Mutations at the interface between a minibinder and a Lactococcus isochorismatase-like protein

A tryptophan, with its broad ring and single hydrogen-bond donor, was the most distinctive residue of the site considered here. It lay in a helix near the C-terminal end of the target, an isochorismatase-like domain-containing protein from Lactococcus.

The target sequence was: MTKALLVIDLQNGVGPLFEFEKIIQNINQRICEFREKAEPIIFIQHQSVGLAEGSEPWQFVSELAIKPDDIVIAKTQGNAFYKTELKQTLDNLGIDALEICGAQTEYCVDATVKAAYYAGYQISVTPNAFSTVDTQEFPASKINKFYWGMWSWLSESSPLV

The starting design, a minibinder of 71 residues, was: NEEARAFFRFQLRIFERQGGDEYRPDFTNLLYSPFLANHLVSQGMSREEIKSYVEGLTDEELERVLDELAR

Modelled complex:
């Protein structure tokens, strides 16, 4: 099983994320672990009207442990596979398992997790490495808990034991 | 329970905000999978059987099944 880390949309204009400082520390730790094992890391960068390419909001957060030669894939929709190079990049790297982290929990993270699951990848989500903002319906903390439970069902991890 | 049903409706609204057809194709069936899947596991279905069943539903059929489970 060949595994890649997928880091979604950690950009200045995405947020302010609930518990950002904790989330970014956990993401950077996992990046370090993947680098130590020479396992691929892929960064996803969203583009939209409010995240125009080249703008300050579009840039990755300065805390992110990204390097200039890392793989970056741009997207314009929530699903990182939709009309992007992601599938081809993963095929070229021989990847059949994905670990996913980033933002926002109920949007790009969820859409990409489900896309990967349906495409046949073994999926996992990095614990405590995803977040979102409060909504009128639910605080971000509840959103994070609900989606974590849902994704755990889709992964090989068993939350019941 | 009521919170699970509330989160199910929340997921539907998020899906609609993301543009429906362009966003939805392979994942509409999985938007509701944990809620539906837990029910189908309680009926004795394996993970593979659940996946096949859910993938065979139209969007209308899936909505109908989930509405019944949310009652």
């Amino acid at each position: 099983m060949t595994k890649a880390l997928l880091v979604i949309d950690l950009q200045n204009g995405v947020g302010p994320l609930f518990e950002f400082e904790k989330i970014i520390q956990n993401i950077n730790q996992r990046i370090c672990e993947f680098r130590e094992k020479a396992e691929p890391i892929i960064f996803i960068q969203h583009q939209s009207v409010g995240l125009a390419e080249g703008s300050e909001p579009w840039q990755f957060v300065s805390e992110l442990a990204i390097k200039p030669d890392d793989i970056v894939i741009a997207k314009t929709q929530g699903n990182a596979f939709y009309k992007t190079e992601l599938k081809q990049t993963l095929d070229n790297l021989g990847i059949d398992a994905l670990e996913i982290c980033g933002a926002q929990t109920e949007y790009c993270v969820d859409a990409t997790v489900k896309a990967a699951y349906y495409a046949g990848y073994q999926i996992s989500v990095t614990p405590n490495a995803f977040s979102t903002v409060d909504t009128q319906e639910f605080p971000a903390s509840k959103i994070n808990k609900f989606y974590w439970g849902m994704w755990s069902w889709l992964s090989e991890s068993s939350p019941l034991v | 329970n009521e919170e699970a049903r509330a989160f199910f409706r929340f997921q539907l609204r998020i899906f609609e905000r993301q543009g429906g057809d362009e966003y939805r194709p392979d994942f509409t069936n999985l938007l509701y999978s944990p809620f539906l899947a837990n029910h189908l596991v309680s009926q004795g279905m394996s993970r593979e059987e659940i996946k096949s069943y859910v993938e065979g539903l139209t969007d209308e059929e899936l909505e109908r099944v989930l509405d019944e489970l949310a009652r």

All structures were computer models, and all effects on binding were predicted from them rather than measured. Each variant was made by mutating the best design so far. At first this was the starting design, which could not be placed on the target with confidence.

With L30F in the binder's second helix, binding was predicted to be comparable to that of the starting design. The mutation exchanged a branched aliphatic side chain for a larger aromatic one, but neither design had a reliable position on the target, so no contacts could be compared. The starting design was retained.

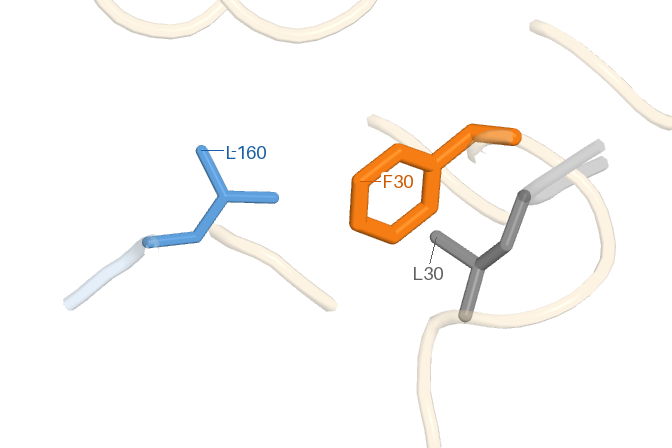
L30F is shown near target L160, with the old binder laid onto the new pose, the old side chain in gray, the new one in orange and the target residue in blue. Dashes in these pictures mark polar contacts in a single prediction; some don't hold up in repeat predictions, and the text doesn't count them.

Between the starting design and a variant carrying E3K, F7D and N38S, the better predicted binder was the starting design. The variant reversed a charge and replaced an aromatic ring with a carboxylate in the first helix, and shortened a polar side chain in the second. Without a dependable complex, the decline could not be traced to any contact.

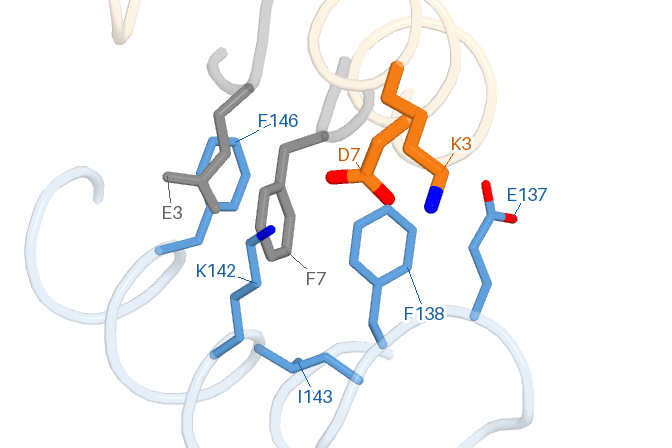
F7D and E3K are shown with target E137, F138, K142, I143 and F146.

Following E3W, F10K and R47V, the binder was expected to bind more weakly. Its first helix gained an aromatic ring at one position and traded one for a positive charge at another, while its third helix lost an arginine. The placement remained uncertain, and the three effects could not be separated.

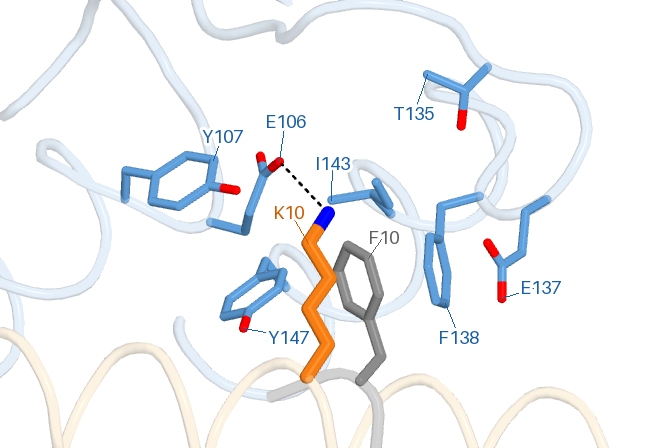
F10K is shown among target residues including E106, Y107, F138 and I143.

Relative to the starting design, F10E, Q11M and R47T weakened the modelled association. Binder F10 had again become charged and R47 had again been shortened, so either change might have been costly, as might the methionine in the first helix. There was no trustworthy interface to decide the matter.

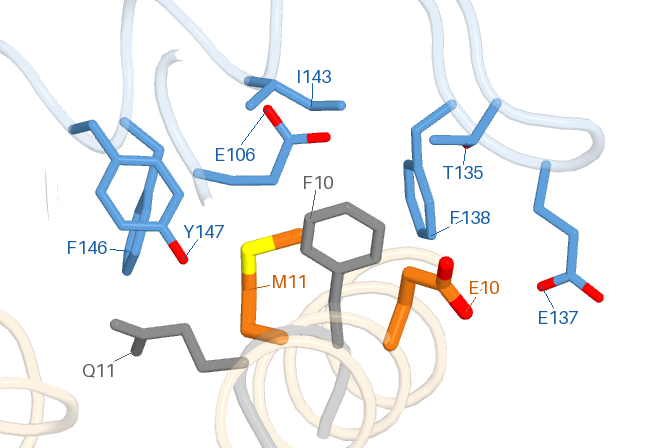
F10E and Q11M are shown with target residues including E106, E137, F138, F146 and Y147.

Q18I, R47Q and E55K on the binder left predicted binding about flat. This variant could be placed on the target: I18 in the first helix lay against target Y107, while in the third helix Q47 grazed target S157 and S158 and K55 had no consistent partner. The better-defined arrangement brought no clear advantage, and the mutations were not kept.

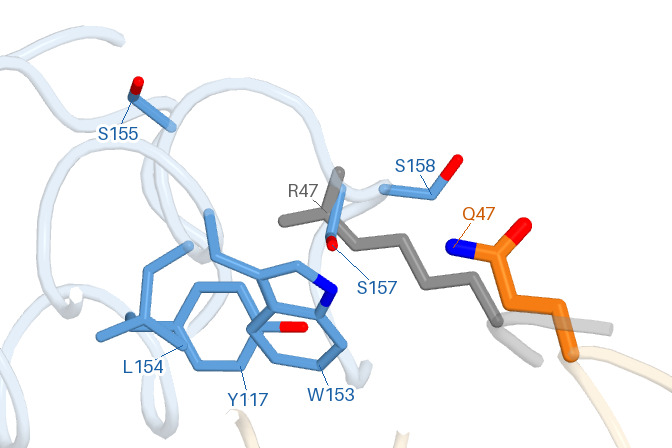
R47Q is shown with target residues including W153, L154, S157 and S158.

Evaluation of A6V, Q11F and A37R placed the variant below the starting design in predicted binding. It added hydrophobic bulk to the first helix and a long, charged side chain to the second. Its position on the target was unresolved, leaving the loss without a structural explanation.

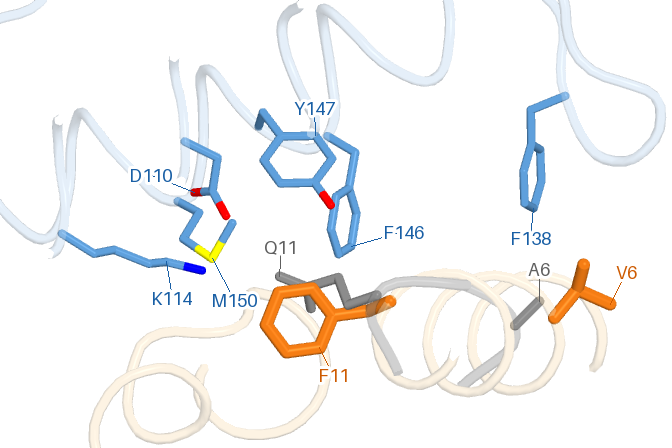
Q11F and A6V are shown with target D110, K114, F138, F146, Y147 and M150.

When F7S, Y23W and D26F were made, the expected binding was poorer. The first helix lost an aromatic ring, the following loop received a larger one, and the second helix gained one in place of an acid. Both variants with a small polar residue at binder position 7 had now fared worse, although neither isolated that change or gave a reliable complex.

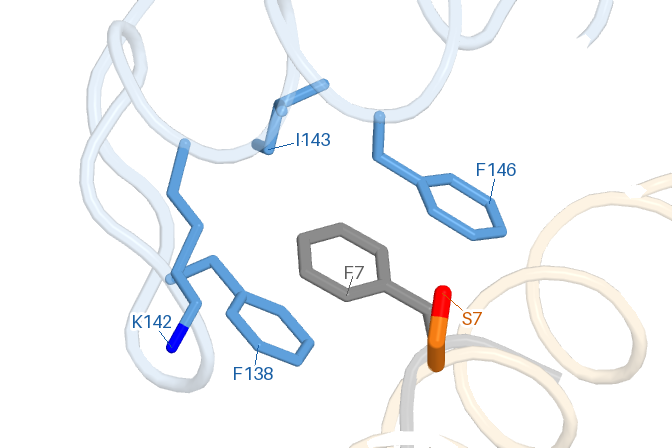
F7S is shown with target F138, K142, I143 and F146.

Of the starting design and the P34L variant, the better predicted binder was the variant. The binder now took a defined position, with L34 in its second helix nestled against target M150, W153 and L154. Leucine offered a larger nonpolar surface to this hydrophobic cluster and restored the backbone amide hydrogen that proline lacks, so better packing, a more regular helix or both may have contributed. P34L was carried forward in the new best design so far.

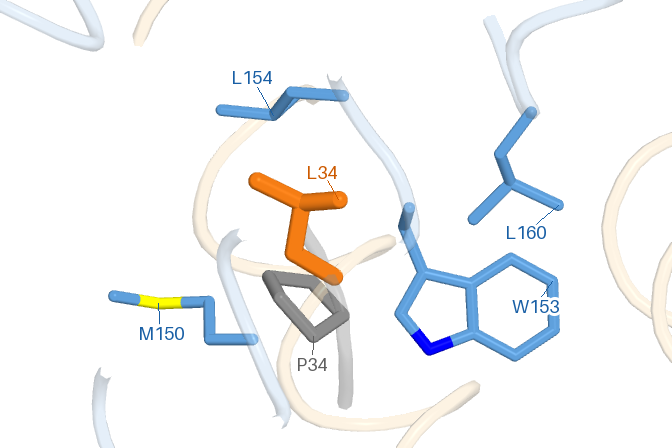
P34L is shown with target M150, W153, L154 and L160.

Following I50E, the binder was predicted to hold the target more weakly than the P34L design did. I50 in the third helix had rested against target W153, and with glutamate there the complex could no longer be modelled with confidence. A carboxylate is costly to remove from water, and probably suited this nonpolar contact poorly.

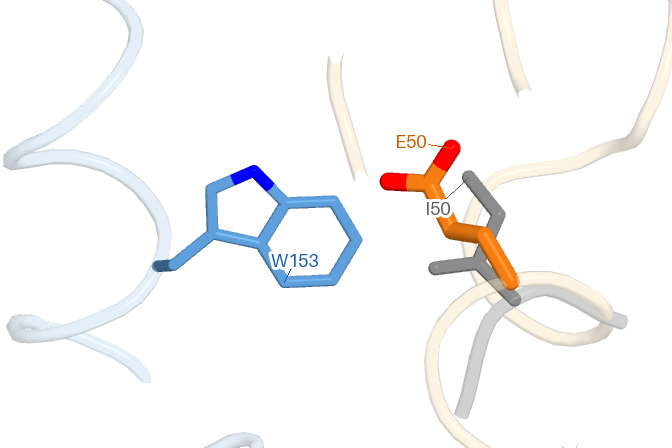
I50E is shown beside target W153, with the variant laid onto the earlier design's pose.

Relative to the best design so far, E3K weakened the computed association. E3 in the first helix had formed a salt bridge with target K142, whereas lysine brought a second positive charge close to that residue. Binder V41 also lost its contact with target W153. The exchange of attraction for repulsion was the simplest explanation, and was consistent with the two earlier combinations that had removed E3.

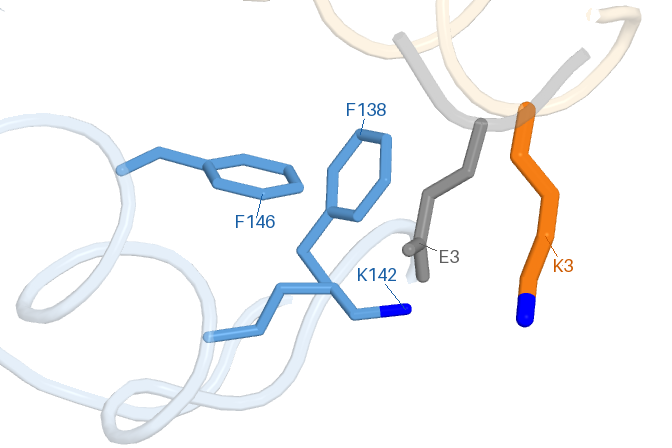
E3K is shown with target F138, K142 and F146.

D26A, V41E and E55A on the binder raised predicted binding above that of the best design so far. In the second helix, A26 settled against target Y118, which the aspartate had only brushed, and E41 preserved the contact that valine had made with target W153. In the third helix, A55 gave up a marginal contact with target L160.

Elsewhere, binder L30, A37 and N38 gained contacts with target K114, L160 and G149, respectively, while binder R24 left target Y118. This suggested a closer seating of the second helix, although no single mutation could be credited. All three were carried forward with P34L.

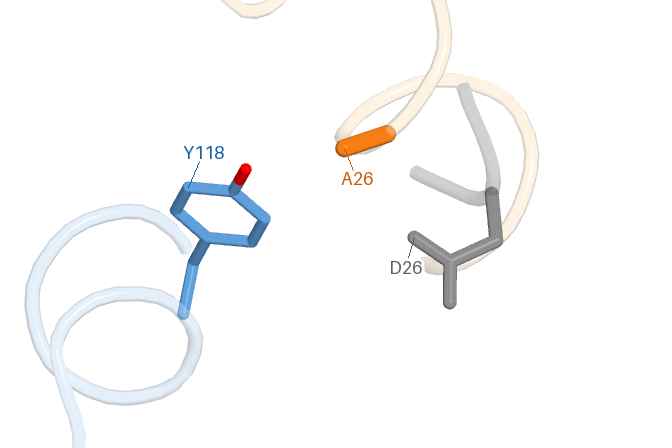
D26A is shown beside target Y118.

Assessment of N29R put its predicted binding about level with the best design so far. Neither asparagine nor arginine at this second-helix position engaged the target consistently. Binder S33 gained a contact with target L160, and binder K51 a hydrogen bond to the backbone of target S158, but these brought no evident benefit. The mutation was not kept.

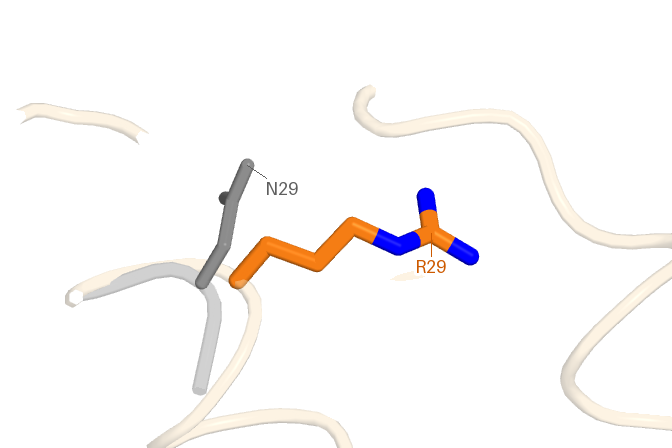
N29R is shown with no target residue close enough to be drawn.

With R13T, binding was predicted to be comparable to that of the best design so far. R13 in the first helix had formed a salt bridge with target E137, while the shorter threonine had no lasting partner. That ion pair apparently contributed little, perhaps because water competed for both charges. Arginine was retained.

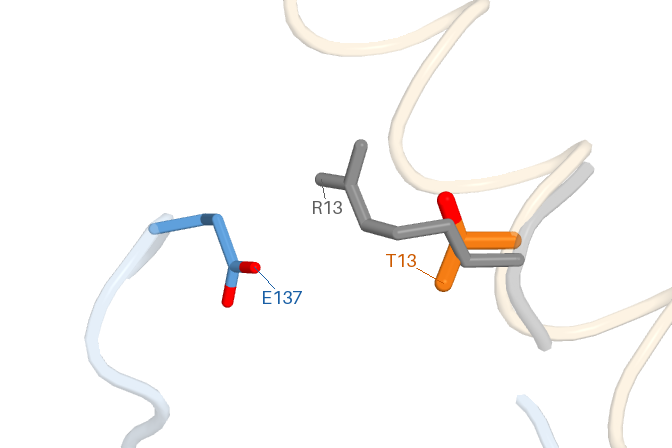
R13T is shown beside target E137.

Between the best design so far and the I50F variant, the prediction favored the former. Phenylalanine did not maintain the isoleucine's contact with target W153. Binder A37 also lost target L160, and binder N38 lost target G149 and M150. New contacts from binder Y23 to target A115 and binder L30 to target L154, with a hydrogen bond from binder E41 to target W153, did not compensate. Taken with I50E, this suggested that position 50 depended on shape as well as hydrophobicity.

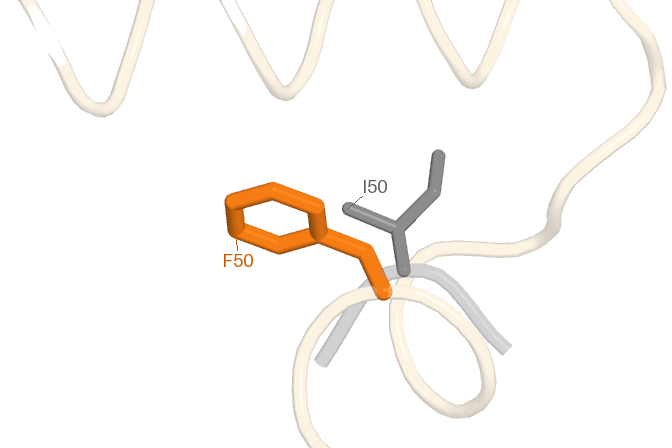
I50F is shown with the old binder laid onto the new pose and no target residue near enough to be drawn.

Following F10E, Q11F and I14P, the binder was expected to bind far more weakly. All three original residues had faced the target from the first helix. F10 had contacted target E106, T135, E137, F138 and I143, Q11 had met target Y147 and M150, and I14 had lain against target E106 and Y107. The variant had no reliable placement. Glutamate near two target acids and proline within a helix were both plausible causes, but their shares, and that of Q11F, were unknown.

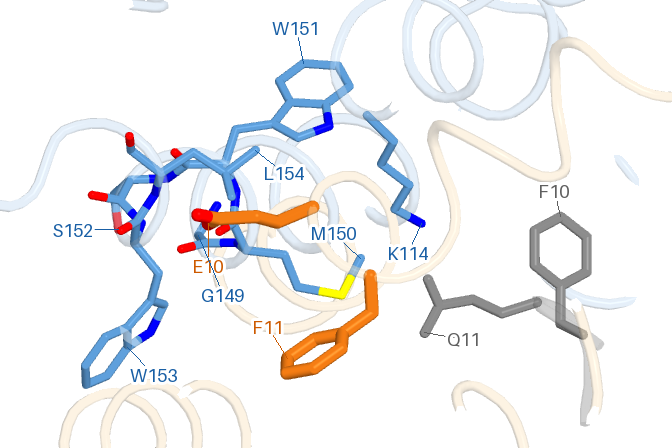
F10E and Q11F are shown with target residues including K114, M150, W153 and L154, with the variant laid onto the earlier design's pose.

Relative to the best design so far, F7Y weakened the predicted association. F7 in the first helix had lain among target F138, F146, Y147 and M150, and tyrosine kept only the first two contacts. Its added hydroxyl may have been poorly accommodated in this largely nonpolar patch, a reading compatible with the earlier combinations containing F7D and F7S.

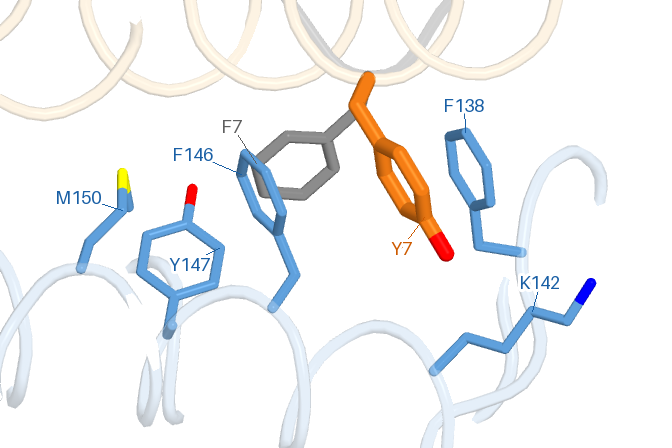
F7Y is shown with target F138, K142, F146, Y147 and M150.

R47H on the binder lowered computed binding compared with the best design so far. From the third helix, arginine had lain along target W153, hydrogen-bonded to target S152 and formed a salt bridge with target E156. Histidine still met W153, but lost the bond to S152 and made only a hydrogen bond to E156. Being shorter and mostly uncharged, it probably could not serve all three partners.

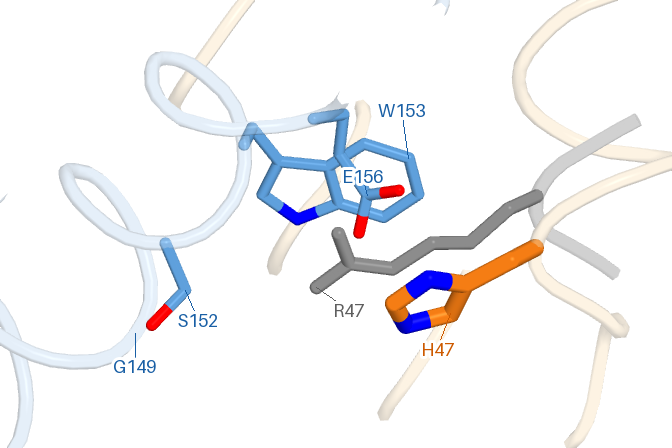
R47H is shown with target G149, S152, W153 and E156.

Evaluation of F7L, F27Y and L30F placed the variant far above the best design so far in predicted binding. In the second helix, F27 had rested on target A115, whereas Y27 hydrogen-bonded to that residue's backbone and lay against target K114 and Y118. L30 had contacted target K114 and Y117, whereas F30 met target Y117, Y118 and L154. Binder L31 and F35 gained contacts with target K114 and M150, respectively. In the first helix, L7 kept target F138 and F146 but not Y147 or M150, binder Q11 shifted from target Y147 to F146, and binder F10 lost target T135 and E137.

The more extensive aromatic packing and the backbone hydrogen bond were plausible sources of the gain, but the mutations were not separated in this background. L30F alone had made little difference in the starting design. L7 kept the same partners as the unfavorable Y7, so it might have benefited from lacking a hydroxyl or been offset by the other changes. All three mutations were kept.

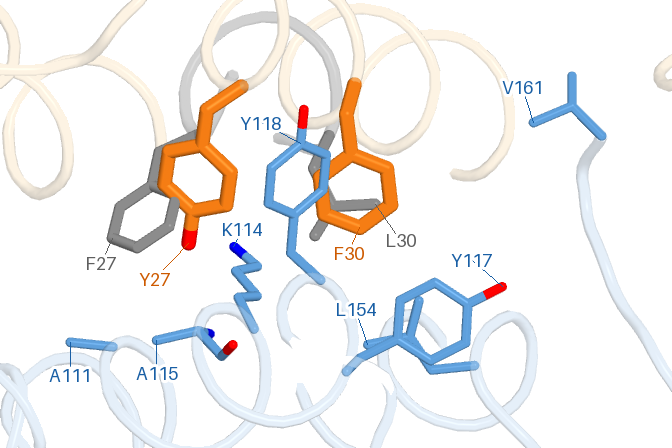
L30F and F27Y are shown with target residues including K114, A115, Y117, Y118 and L154.

This variant was the best design overall, carrying F7L, D26A, F27Y, L30F, P34L, V41E and E55A. Its interface was modelled with confidence, and its predicted binding was far better than that of the starting design.

Its sequence was: NEEARALFRFQLRIFERQGGDEYRPAYTNFLYSLFLANHLESQGMSREEIKSYVAGLTDEELERVLDELAR

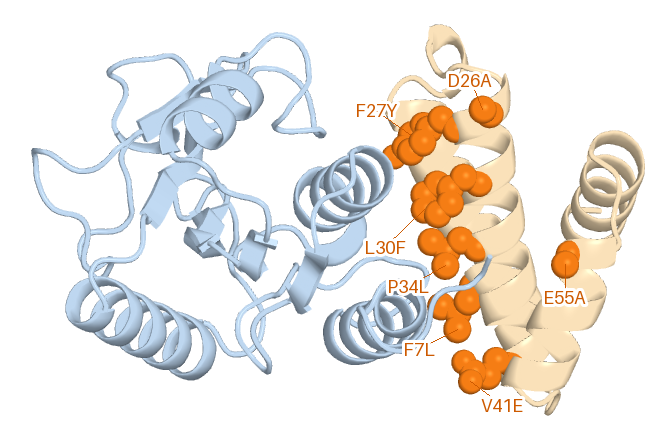
The whole final complex is shown with the target in pale blue, the binder in pale orange and the side chains that differ from the start as orange spheres.

Taken together, the predictions favored a binder that surrounded target W153 and covered the nonpolar surface beside it. Leucine at binder position 34, against target M150, W153 and L154, was the only improvement isolated as a single mutation. Binder A37, E41, R47, I50 and K51 completed the surroundings of the tryptophan, with a branched aliphatic side chain preferred at 50 and a long, positive hydrogen-bond donor at 47. Toward target K114, A115, Y117 and Y118, the favored combinations supplied a small residue at binder position 26, tyrosine at 27 and phenylalanine at 30.

Along the binder's first helix, the predictions favored an acid at position 3 opposite target K142, and were consistent with nonpolar side chains at 7, 10 and 14 against target F138, I143, F146 and Y107. Binder positions 13 and 29 tolerated the substitutions tried. The changes to avoid were a positive charge at 3, tyrosine at 7, histidine at 47, an acid or aromatic ring at 50 and proline at 34, together with, on the evidence of combinations only, a charge at 10 or proline at 14.